User: The target is a DUF2778 domain-containing protein from Pseudomonadota, possibly a single domain of it.

Target sequence: MKYAHEIRRPEVPACAKSVISLHFDGKIFKIQTATGVLKTYPAVSGKPVDSKFDYSVERQKVSNQGPIPEGSYWISPADIWENNAIKSLLVSSRSAWGDYRITIRVSPGTQTHARGGFFIHGGDIPGSAGCIDLTSSMNQFIKDLKSLLGKSVNCHVPLTVEYSDAE

Starting minibinder sequence: MTKEEIADLAHDVFYIEDLMKEAKENGIDVEAQEKLYEELINSDFKTPKEAFDLAEKLIDILNSL

Predicted starting complex, target first:
């Protein structure tokens, strides 16, 4: 159960949809427009099993281990965080989580199998449960994203997760 | 604490930060929870279990609001 007013909470305030969108297919994370792909970044999701990332429907259902489930999501520039919360863990948590994260919000109709706590992040150790991990590319993605969004017009960037054939 | 435990604890902290932000955006007073959060991120815990137990407690409190 989420916190007390979840069942009565108003919807997230409306904001203008961005002219850019994000896409993740299990190998490549990209920024795109209606006319083409602007940027690409290698990425993974979920905790690996024997150094492999498993995007099967069965793995998508596994809480605390699996990748972010397929579906429609969104992010907001207001949800970009710097990862500096735990001083005693700073070095080790940064290797897993990198310098930045972005909260991933779930769009209506996406089946998350009761899973939550999804982020986009970086780091040197690939993979975390439910997150899209851009590894060493995260800081460049943050720069590119901020450059493309500007200050005032885009607070809602769609994110689509569609896994292709399993490896 | 192993590297995986540290990463999992950081995940709990980031989730707590989201819960508090959402609560504040919906007009819920989380001042007491913010004090527990500050204890979580600033304390020098003797064991990893102490940190995970505080994080779990804080998540349970925030989810019950």
């Amino acid at each position: 159960m989420k916190y007390a007013h979840e069942i009565r909470r108003p919807e997230v305030p409306a904001c203008a949809k961005s002219v850019i969108s994000l896409h993740f297919d299990g190998k490549i994370f990209k920024i795109q427009t209606a006319t083409g792909v602007l940027k690409t970044y290698p990425a993974v999701s979920g905790k690996p099993v024997d150094s492999k990332f498993d995007y099967s429907v069965e793995r998508q259902k596994v809480s605390n281990q699996g990748p972010i489930p397929e579906g429609s999501y969104w992010i907001s520039p207001a949800d970009i965080w710097e990862n500096n919360a735990i001083k005693s863990l700073l070095v080790s948590s940064r290797s897993a989580w990198g310098d930045y994260r972005i909260t991933i919000r779930v769009s209506p109709g996406t089946q998350t199998h009761a899973r939550g706590g999804f982020f986009i992040h970086g780091g040197d150790i690939p993979g975390s449960a439910g997150c899209i991990d851009l590894t060493s590319s995260m800081n460049q993605f943050i720069k590119d994203l901020k450059s493309l969004l500007g200050k005032s017009v885009n607070c809602h960037v769609p994110l689509t997760v569609e896994y292709s054939d399993a490896e | 604490m192993t590297k995986e435990e540290i990463a999992d604890l950081a995940h709990d902290v980031f989730y707590i930060e989201d819960l508090m932000k959402e609560a504040k955006e919906n007009g819920i007073d989380v001042e007491a929870q913010e004090k527990l959060y500050e204890e979580l991120i600033n304390s020098d815990f003797k064991t990893p279990k102490e940190a995970f137990d505080l994080a779990e407690k804080l998540i349970d409190i925030l989810n019950s609001l």

Reply: All the structures and binding effects here come from computation, not measurement.

User: With the starting binder as the reference, what do p.Phe14Leu, p.Asp18Val and p.Ser64Trp do together?

Reply: In the binder's first helix, Phe14 rests against target Trp97, Arg101 and Phe119, while Asp18 hydrogen-bonds to target Thr103 and touches Phe119. Ser64, in the third helix, has no lasting partner. Computed binding stays about level. Leu14 gives up Trp97, Val18 keeps only Phe119, and Trp64 reaches target Ala4. Gains may offset losses, and the reference stays.

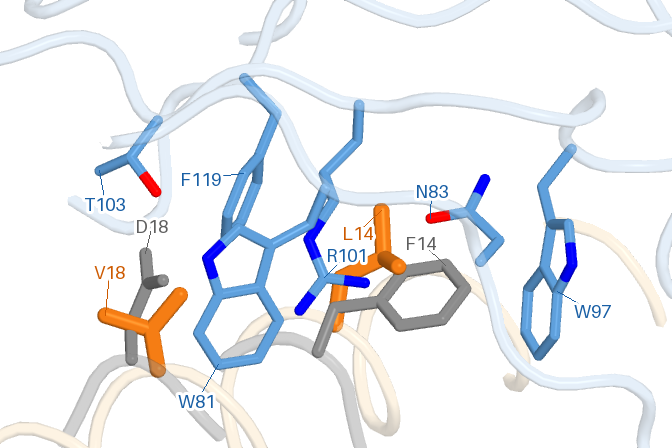
Binder p.Phe14Leu and p.Asp18Val near target Trp97, Arg101, Thr103 and Phe119, with old side chains gray, new ones orange and target residues blue. Throughout, dashed lines are the polar contacts of just the one model drawn; the text goes by what most predictions agree on, which may be fewer bonds.

User: What about p.Val13Thr?

Reply: Binder Val13, in the first helix, makes no consistent target contact. The predicted effect is neutral. Threonine grazes target Leu89 and Leu90, and the binder shifts, gaining hydrogen bonds to target Tyr3 but losing a salt bridge to Lys47. Its similar size probably makes threonine tolerable.

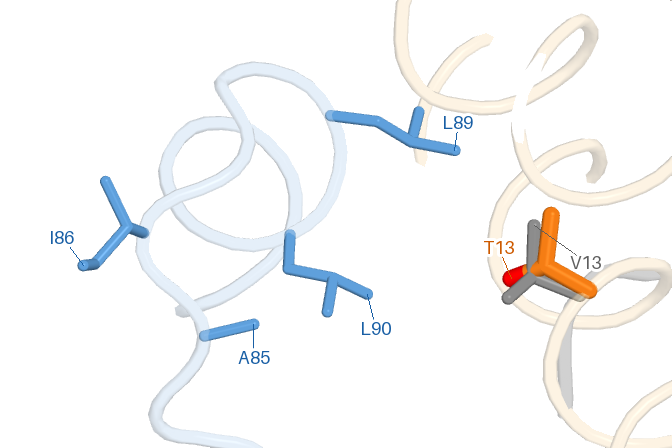
Binder p.Val13Thr with target Ala85, Ile86, Leu89 and Leu90.

User: How does p.His11Leu fare?

Reply: Binder His11, also in the first helix, lies against target Trp97 and Phe119 and hydrogen-bonds to the backbone of Gly117. Computed binding goes down. Leucine keeps both aromatic neighbors and adds target Ala129, but its side chain cannot hydrogen-bond. Extra nonpolar contact apparently does not replace the link to Gly117.

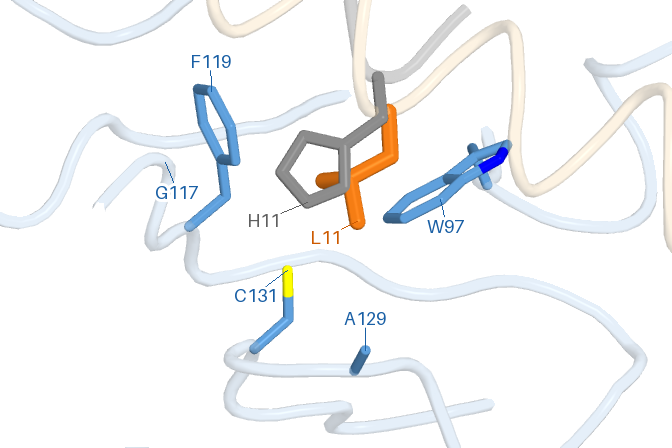
Binder p.His11Leu with target Trp97, Gly117, Phe119 and Ala129.

User: And p.His11Met?

Reply: This replaces the same histidine, with its aromatic packing and its bond to target Gly117. The predicted effect is negative. Methionine touches target His121 instead of Trp97 and Phe119, and the hydrogen bond is gone. A flexible chain seems a poor stand-in for a flat, polar ring.

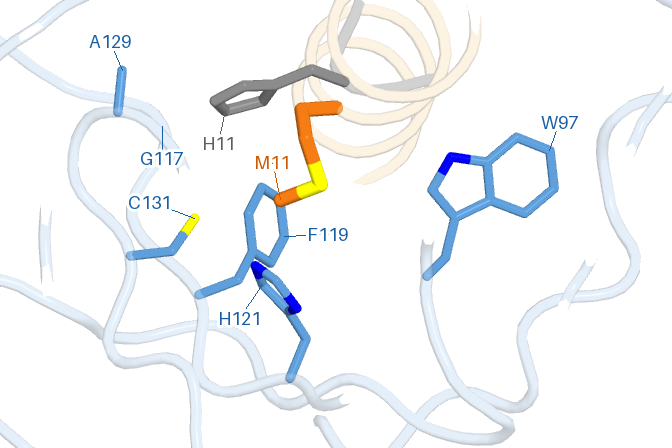
Binder p.His11Met with target Trp97, Gly117, Phe119 and His121.

User: What does p.Ser64Lys do?

Reply: Binder Ser64 sits near the end of the chain, with no regular target partner. Computed binding is essentially unchanged. Lysine finds no partner either, so its charge probably just faces solvent.

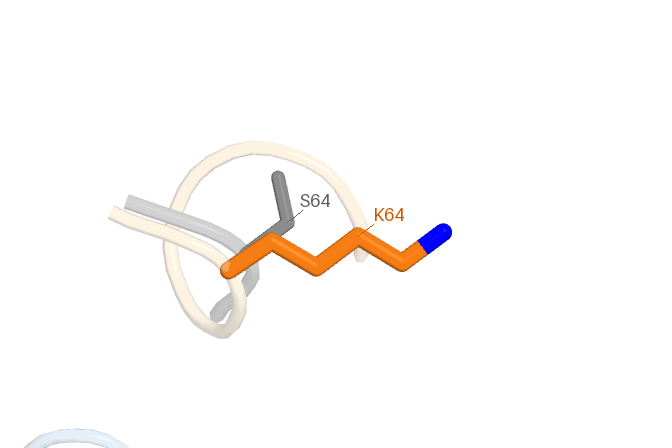
Binder p.Ser64Lys, with the old binder overlaid on the new pose and no target residue close enough to draw.

User: What happens with p.His11Ile?

Reply: The reference still has His11 touching target Trp97 and Phe119 and bonded to Gly117. With isoleucine, computed binding goes down. Only the Trp97 contact survives. Leucine, methionine and isoleucine pack differently but all lack the bond to Gly117, making its loss the likeliest shared cause.

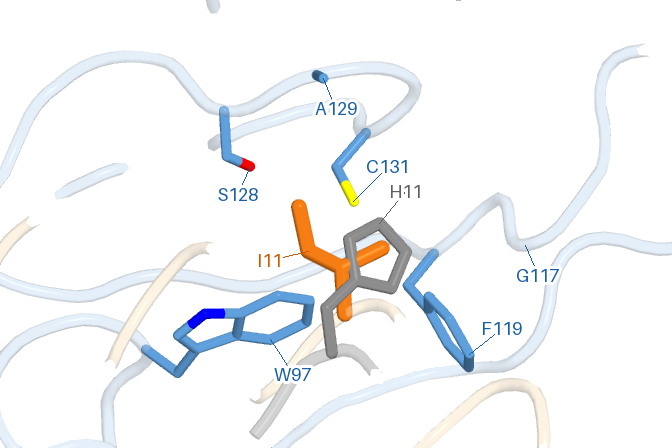
Binder p.His11Ile with target Trp97, Gly117, Phe119 and Ala129.

User: How about p.Phe14Leu with p.Ile41Asn and p.Ser64Tyr?

Reply: Binder Phe14 contacts target Trp97, Arg101 and Phe119. Ile41, in the binder's second helix, only brushes target Lys87, and Ser64 is free. The predicted effect is roughly nil. In a shifted pose, Leu14 trades Phe119 for target Asn83, Asn41 forms backbone hydrogen bonds with target Lys87 and Ser88, and Tyr64 stays unengaged. Binder Glu22 loses its salt bridge to target Arg105, so these changes may cancel.

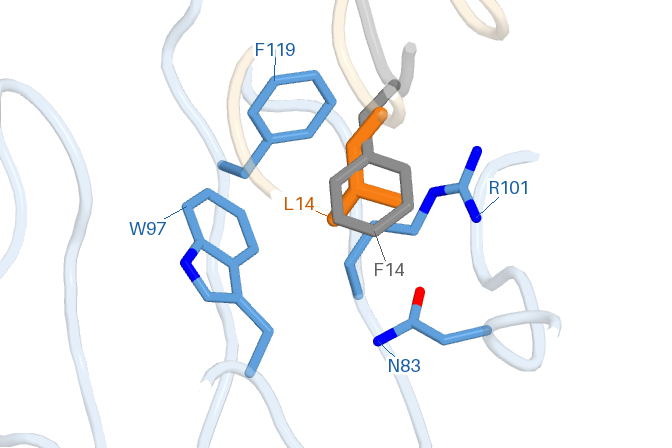
Binder p.Phe14Leu with target Asn83, Trp97, Arg101 and Phe119.

User: What about p.Ala7Glu?

Reply: Binder Ala7, early in the first helix, hydrogen-bonds through its backbone to target Trp97. Computed binding holds steady. Glutamate keeps that bond and adds contact with target Ala96. A backbone bond needs no particular side chain, which may explain the tolerance.

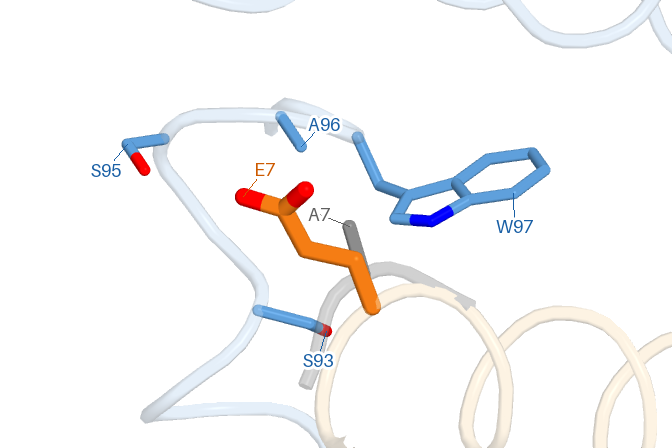
Binder p.Ala7Glu with target Ser93, Ala96 and Trp97.

User: What comes of combining p.Ala10Ile, p.Asp12Tyr and p.Glu17Gln?

Reply: All are in the binder's first helix. Ala10 skims target Ser93 and Trp97, Asp12 has no stable partner, and Glu17 touches target Trp81 and forms a salt bridge with Arg101. The predicted effect is negative. Ile10 now packs against target Leu89, Leu90, Ser93 and Trp97, and Tyr12 against Met1 and Tyr3, while Gln17 holds Arg101 by a hydrogen bond without the charge pairing. Crowding at position 10 or the lost salt bridge could be responsible, but this variant cannot separate them.

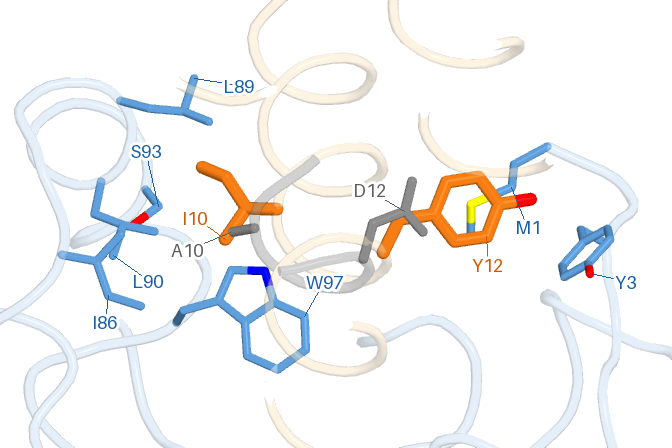
Binder p.Ala10Ile and p.Asp12Tyr with target Met1, Tyr3, Leu89, Leu90, Ser93 and Trp97.

User: And p.Leu65Val?

Reply: Leu65 ends the binder chain and has no persistent contact with the target. The predicted effect is negligible. Valine is equally detached, as might be expected of a conservative substitution outside the interface.

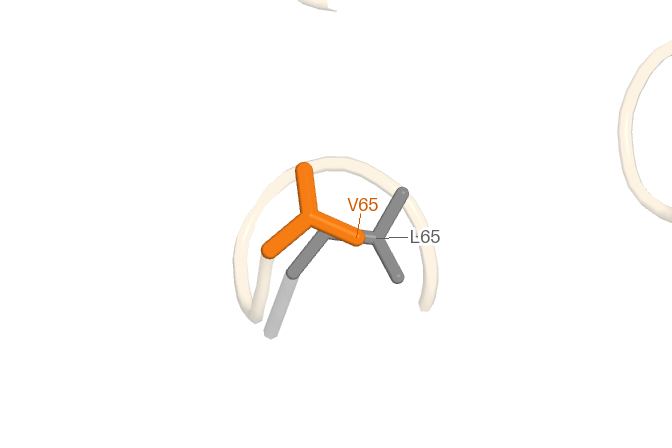
Binder p.Leu65Val, with the old binder overlaid on the new pose and no target residue within drawing range.

User: What does p.Phe14Tyr do?

Reply: The ring of binder Phe14 sits against target Trp97, Arg101 and Phe119. Computed binding goes up, and this variant becomes the reference. Tyrosine keeps Trp97 and Arg101 and reaches target Asn83 and Ile86 in place of Phe119. Binder His11 also gains target Tyr3 and Ala129. A ring with a polar tip plausibly suits this partly aromatic, partly polar patch, although no hydrogen bond from the hydroxyl appears.

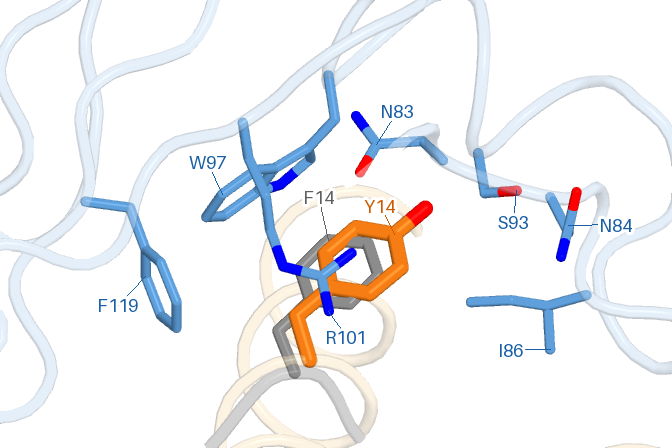
Binder p.Phe14Tyr with target Asn83, Ile86, Trp97, Arg101 and Phe119.

User: On that background, what about p.Lys21Tyr, p.Glu56Phe and p.Asn63Gln?

Reply: Binder Lys21, in the first helix, hydrogen-bonds to the backbone of target Ala78, pairs with Asp79 and touches Trp81. In the binder's third helix, Glu56 has no steady partner, and Asn63 lightly brushes target Lys2, Ala4 and Arg8. The predicted effect is positive, so all three substitutions join the reference.

Tyr21 leaves the old contacts and just grazes target Arg9. Phe56 packs against target Lys2, and Gln63 bonds to the Lys2 backbone and touches His5. Binder Ser43 also gains a hydrogen bond to target Ser88. A closer hold on the target's N-terminal segment may explain the gain, but no single substitution can be credited.

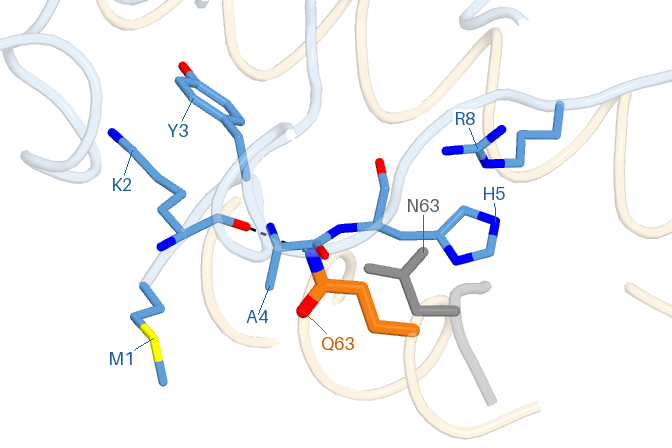
Binder p.Asn63Gln with target Lys2, Ala4, His5 and Arg8.

User: How does p.Val13Ile compare?

Reply: In the current reference, binder Val13 rests on target Ile86. Computed binding goes down. Isoleucine keeps that contact and other binder residues gain packing nearby, while the bond from binder Ser43 to target Ser88 disappears. The contacts give no clear explanation, though a tight space would fit the earlier tolerance of valine-sized threonine.

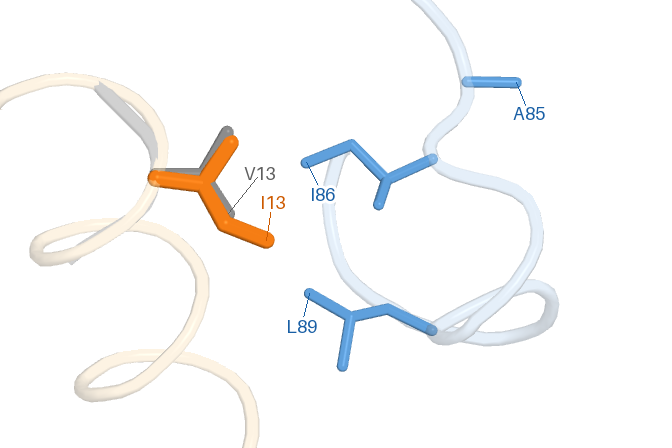
Binder p.Val13Ile with target Ala85, Ile86 and Leu89.

User: And p.Tyr15Trp?

Reply: Binder Tyr15, in the first helix, packs against target Tyr3 and Gly117 and hydrogen-bonds to the backbone of Ala4 and His5. The predicted effect is strongly negative. Tryptophan touches only target Gly116 and Gly117. Binder His11 also loses target Tyr3, and binder Asp12 loses its packing on target Lys2. The tyrosine hydroxyl seems to anchor the target's N-terminal segment in a way the bulkier indole cannot.

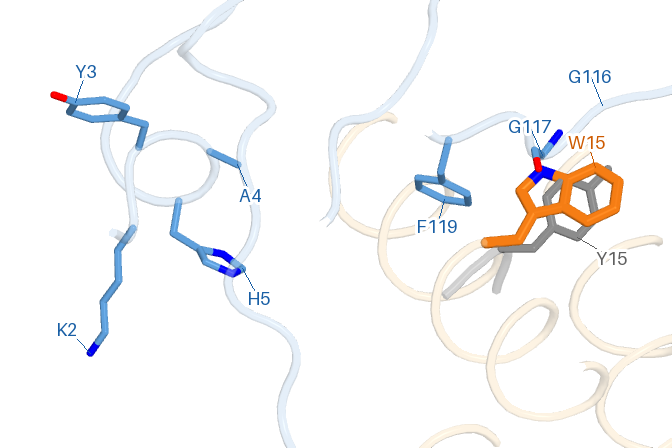
Binder p.Tyr15Trp with target Tyr3, Ala4, His5, Gly116 and Gly117.

User: What about p.Tyr15Ile, p.Leu19Ser and p.Glu25Gln together?

Reply: These line up along the binder's first helix, where Tyr15 bonds to target Ala4 and His5, Leu19 leans on His5, and Glu25 forms a salt bridge with Arg9. Computed binding goes down sharply. The pose moves, Ile15 touches target Gly117 and Phe119, and neither Ser19 nor Gln25 keeps a partner. Each substitution removes a link to the N-terminal segment, so all may contribute.

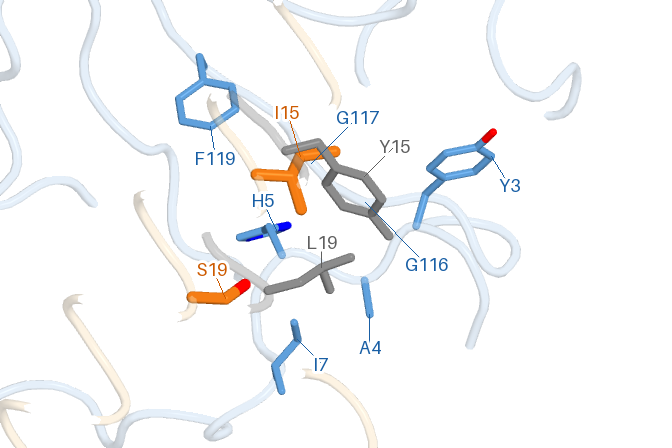
Binder p.Tyr15Ile and p.Leu19Ser with target Tyr3, Ala4, His5, Gly117 and Phe119.

User: What if p.Val13Ile and p.Tyr15Trp come with p.Glu22Met?

Reply: Binder Val13 touches target Ile86, Tyr15 holds target Tyr3, Ala4 and His5, and Glu22, farther along the helix, hydrogen-bonds to His5. The predicted effect is negative, though less so than for p.Tyr15Trp alone. The binder shifts, with Ile13 still on Ile86, Trp15 on target Gly116 and Gly117, and Met22 on target Ile7, Arg8 and Arg105. Losing the tyrosine's bonds probably hurts again. Methionine's packing might soften that, but its effect is not isolated.

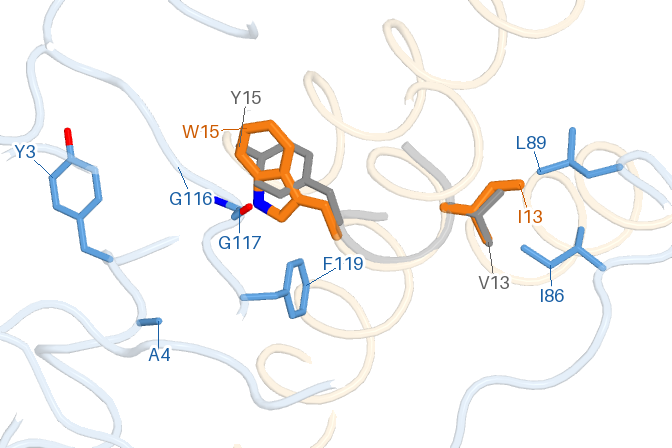
Binder p.Tyr15Trp and p.Val13Ile with target Tyr3, Ala4, Ile86, Gly116 and Gly117.

User: What does p.Glu25Lys do?

Reply: Binder Glu25 pairs with the positive charge of target Arg9. Computed binding goes down by a large margin. Lysine has no lasting contact, and binder Ser43 and Gln63 lose their bonds to target Ser88 and Lys2. Reversing the charge likely turns attraction to Arg9 into repulsion. The lost salt bridge is also shared with the variant containing p.Glu25Gln.

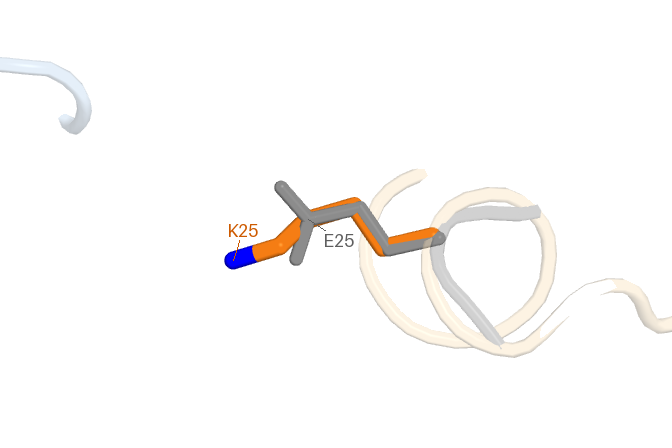
Binder p.Glu25Lys, with the old binder overlaid on the new pose and no target residue near enough to show.

User: How do p.Val13Trp, p.Glu22Tyr and p.Asp44His fare?

Reply: Binder Val13 sits on target Ile86, Glu22 bonds to target His5, and Asp44, in a binder loop, just reaches target Ser88. Together they have a large negative predicted effect. Trp13 moves to target Leu89, Tyr22 leaves His5 to bond with target Asp79 and Arg105, and His44 is unpartnered. Binder Asp12 loses its salt bridge to target Lys2, and binder His11 loses target Tyr3. The new bonds apparently cannot make up for loosening the N-terminal segment, though individual blame is uncertain.

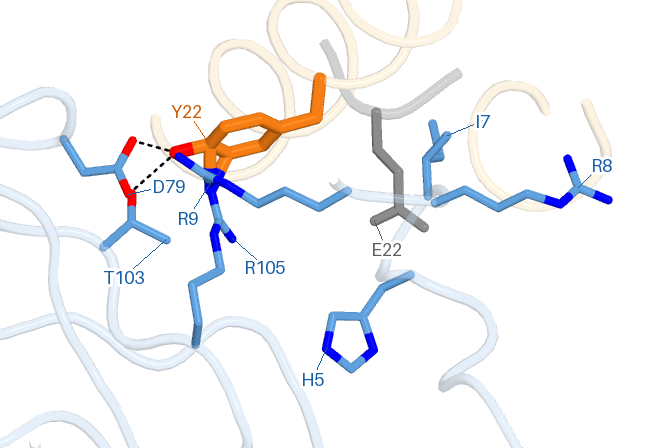
Binder p.Glu22Tyr with target His5, Asp79, Thr103 and Arg105.

User: And p.Ala10Thr?

Reply: Binder Ala10 now packs against target Trp97. Computed binding goes down. Threonine adds target Ile86 and Ser93, but binder Ile6 loses Ser93 and binder Ser43 loses its bond to target Ser88. As with isoleucine here, a larger, branched side chain may push neighboring contacts apart.

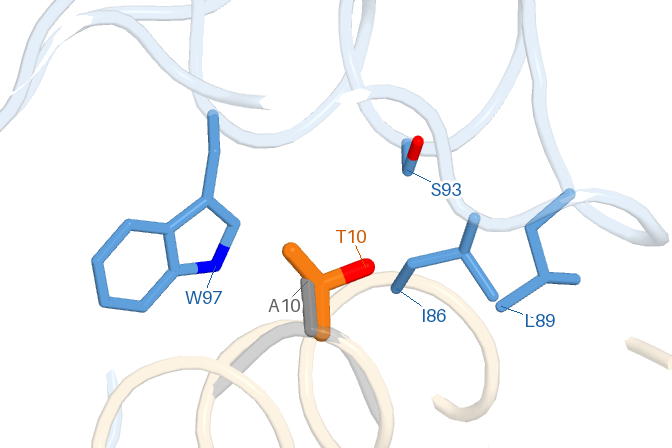
Binder p.Ala10Thr with target Ile86, Leu89, Ser93 and Trp97.

User: Which design is best overall?

Reply: It is the reference carrying p.Phe14Tyr, p.Lys21Tyr, p.Glu56Phe and p.Asn63Gln. Its computed binding is far above that of the starting binder, and its interface is predicted with confidence.

Final sequence: MTKEEIADLAHDVYYIEDLMYEAKENGIDVEAQEKLYEELINSDFKTPKEAFDLAFKLIDILQSL

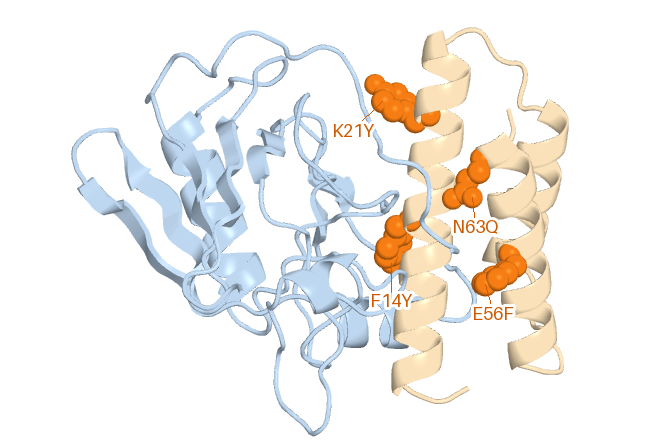
The whole final complex, with the target pale blue, the binder pale orange and side chains that differ from the start as orange spheres.

User: What does this target want from a binder?

Reply: The predictions favor a first helix that covers target Trp97, Arg101, Gly117 and Phe119 while holding the target's N-terminal segment. On the binder, they favor histidine at 11 to bond with target Gly117, tyrosine at 14 beside target Asn83, Trp97 and Arg101, tyrosine at 15 to bond with the backbone of target Ala4 and His5, and an acidic residue at 25 facing target Arg9. Positions 10 and 13 do well with small side chains, alanine and valine.

Other contacts look worth keeping, though they are tested only in combinations: binder Asp12, Phe56 and Gln63 on target Lys2, binder Leu19 and Glu22 on target His5, and binder Glu17 on target Arg101. Binder positions 7, 64 and 65 appear tolerant.

The predictions argue against aliphatic side chains at 11, extra bulk at 10 or 13, replacing the tyrosine at 15, and positive charge at 25. In these models, added packing generally fails to repay the loss of a well-placed hydrogen bond or salt bridge at positions 11, 15 and 25.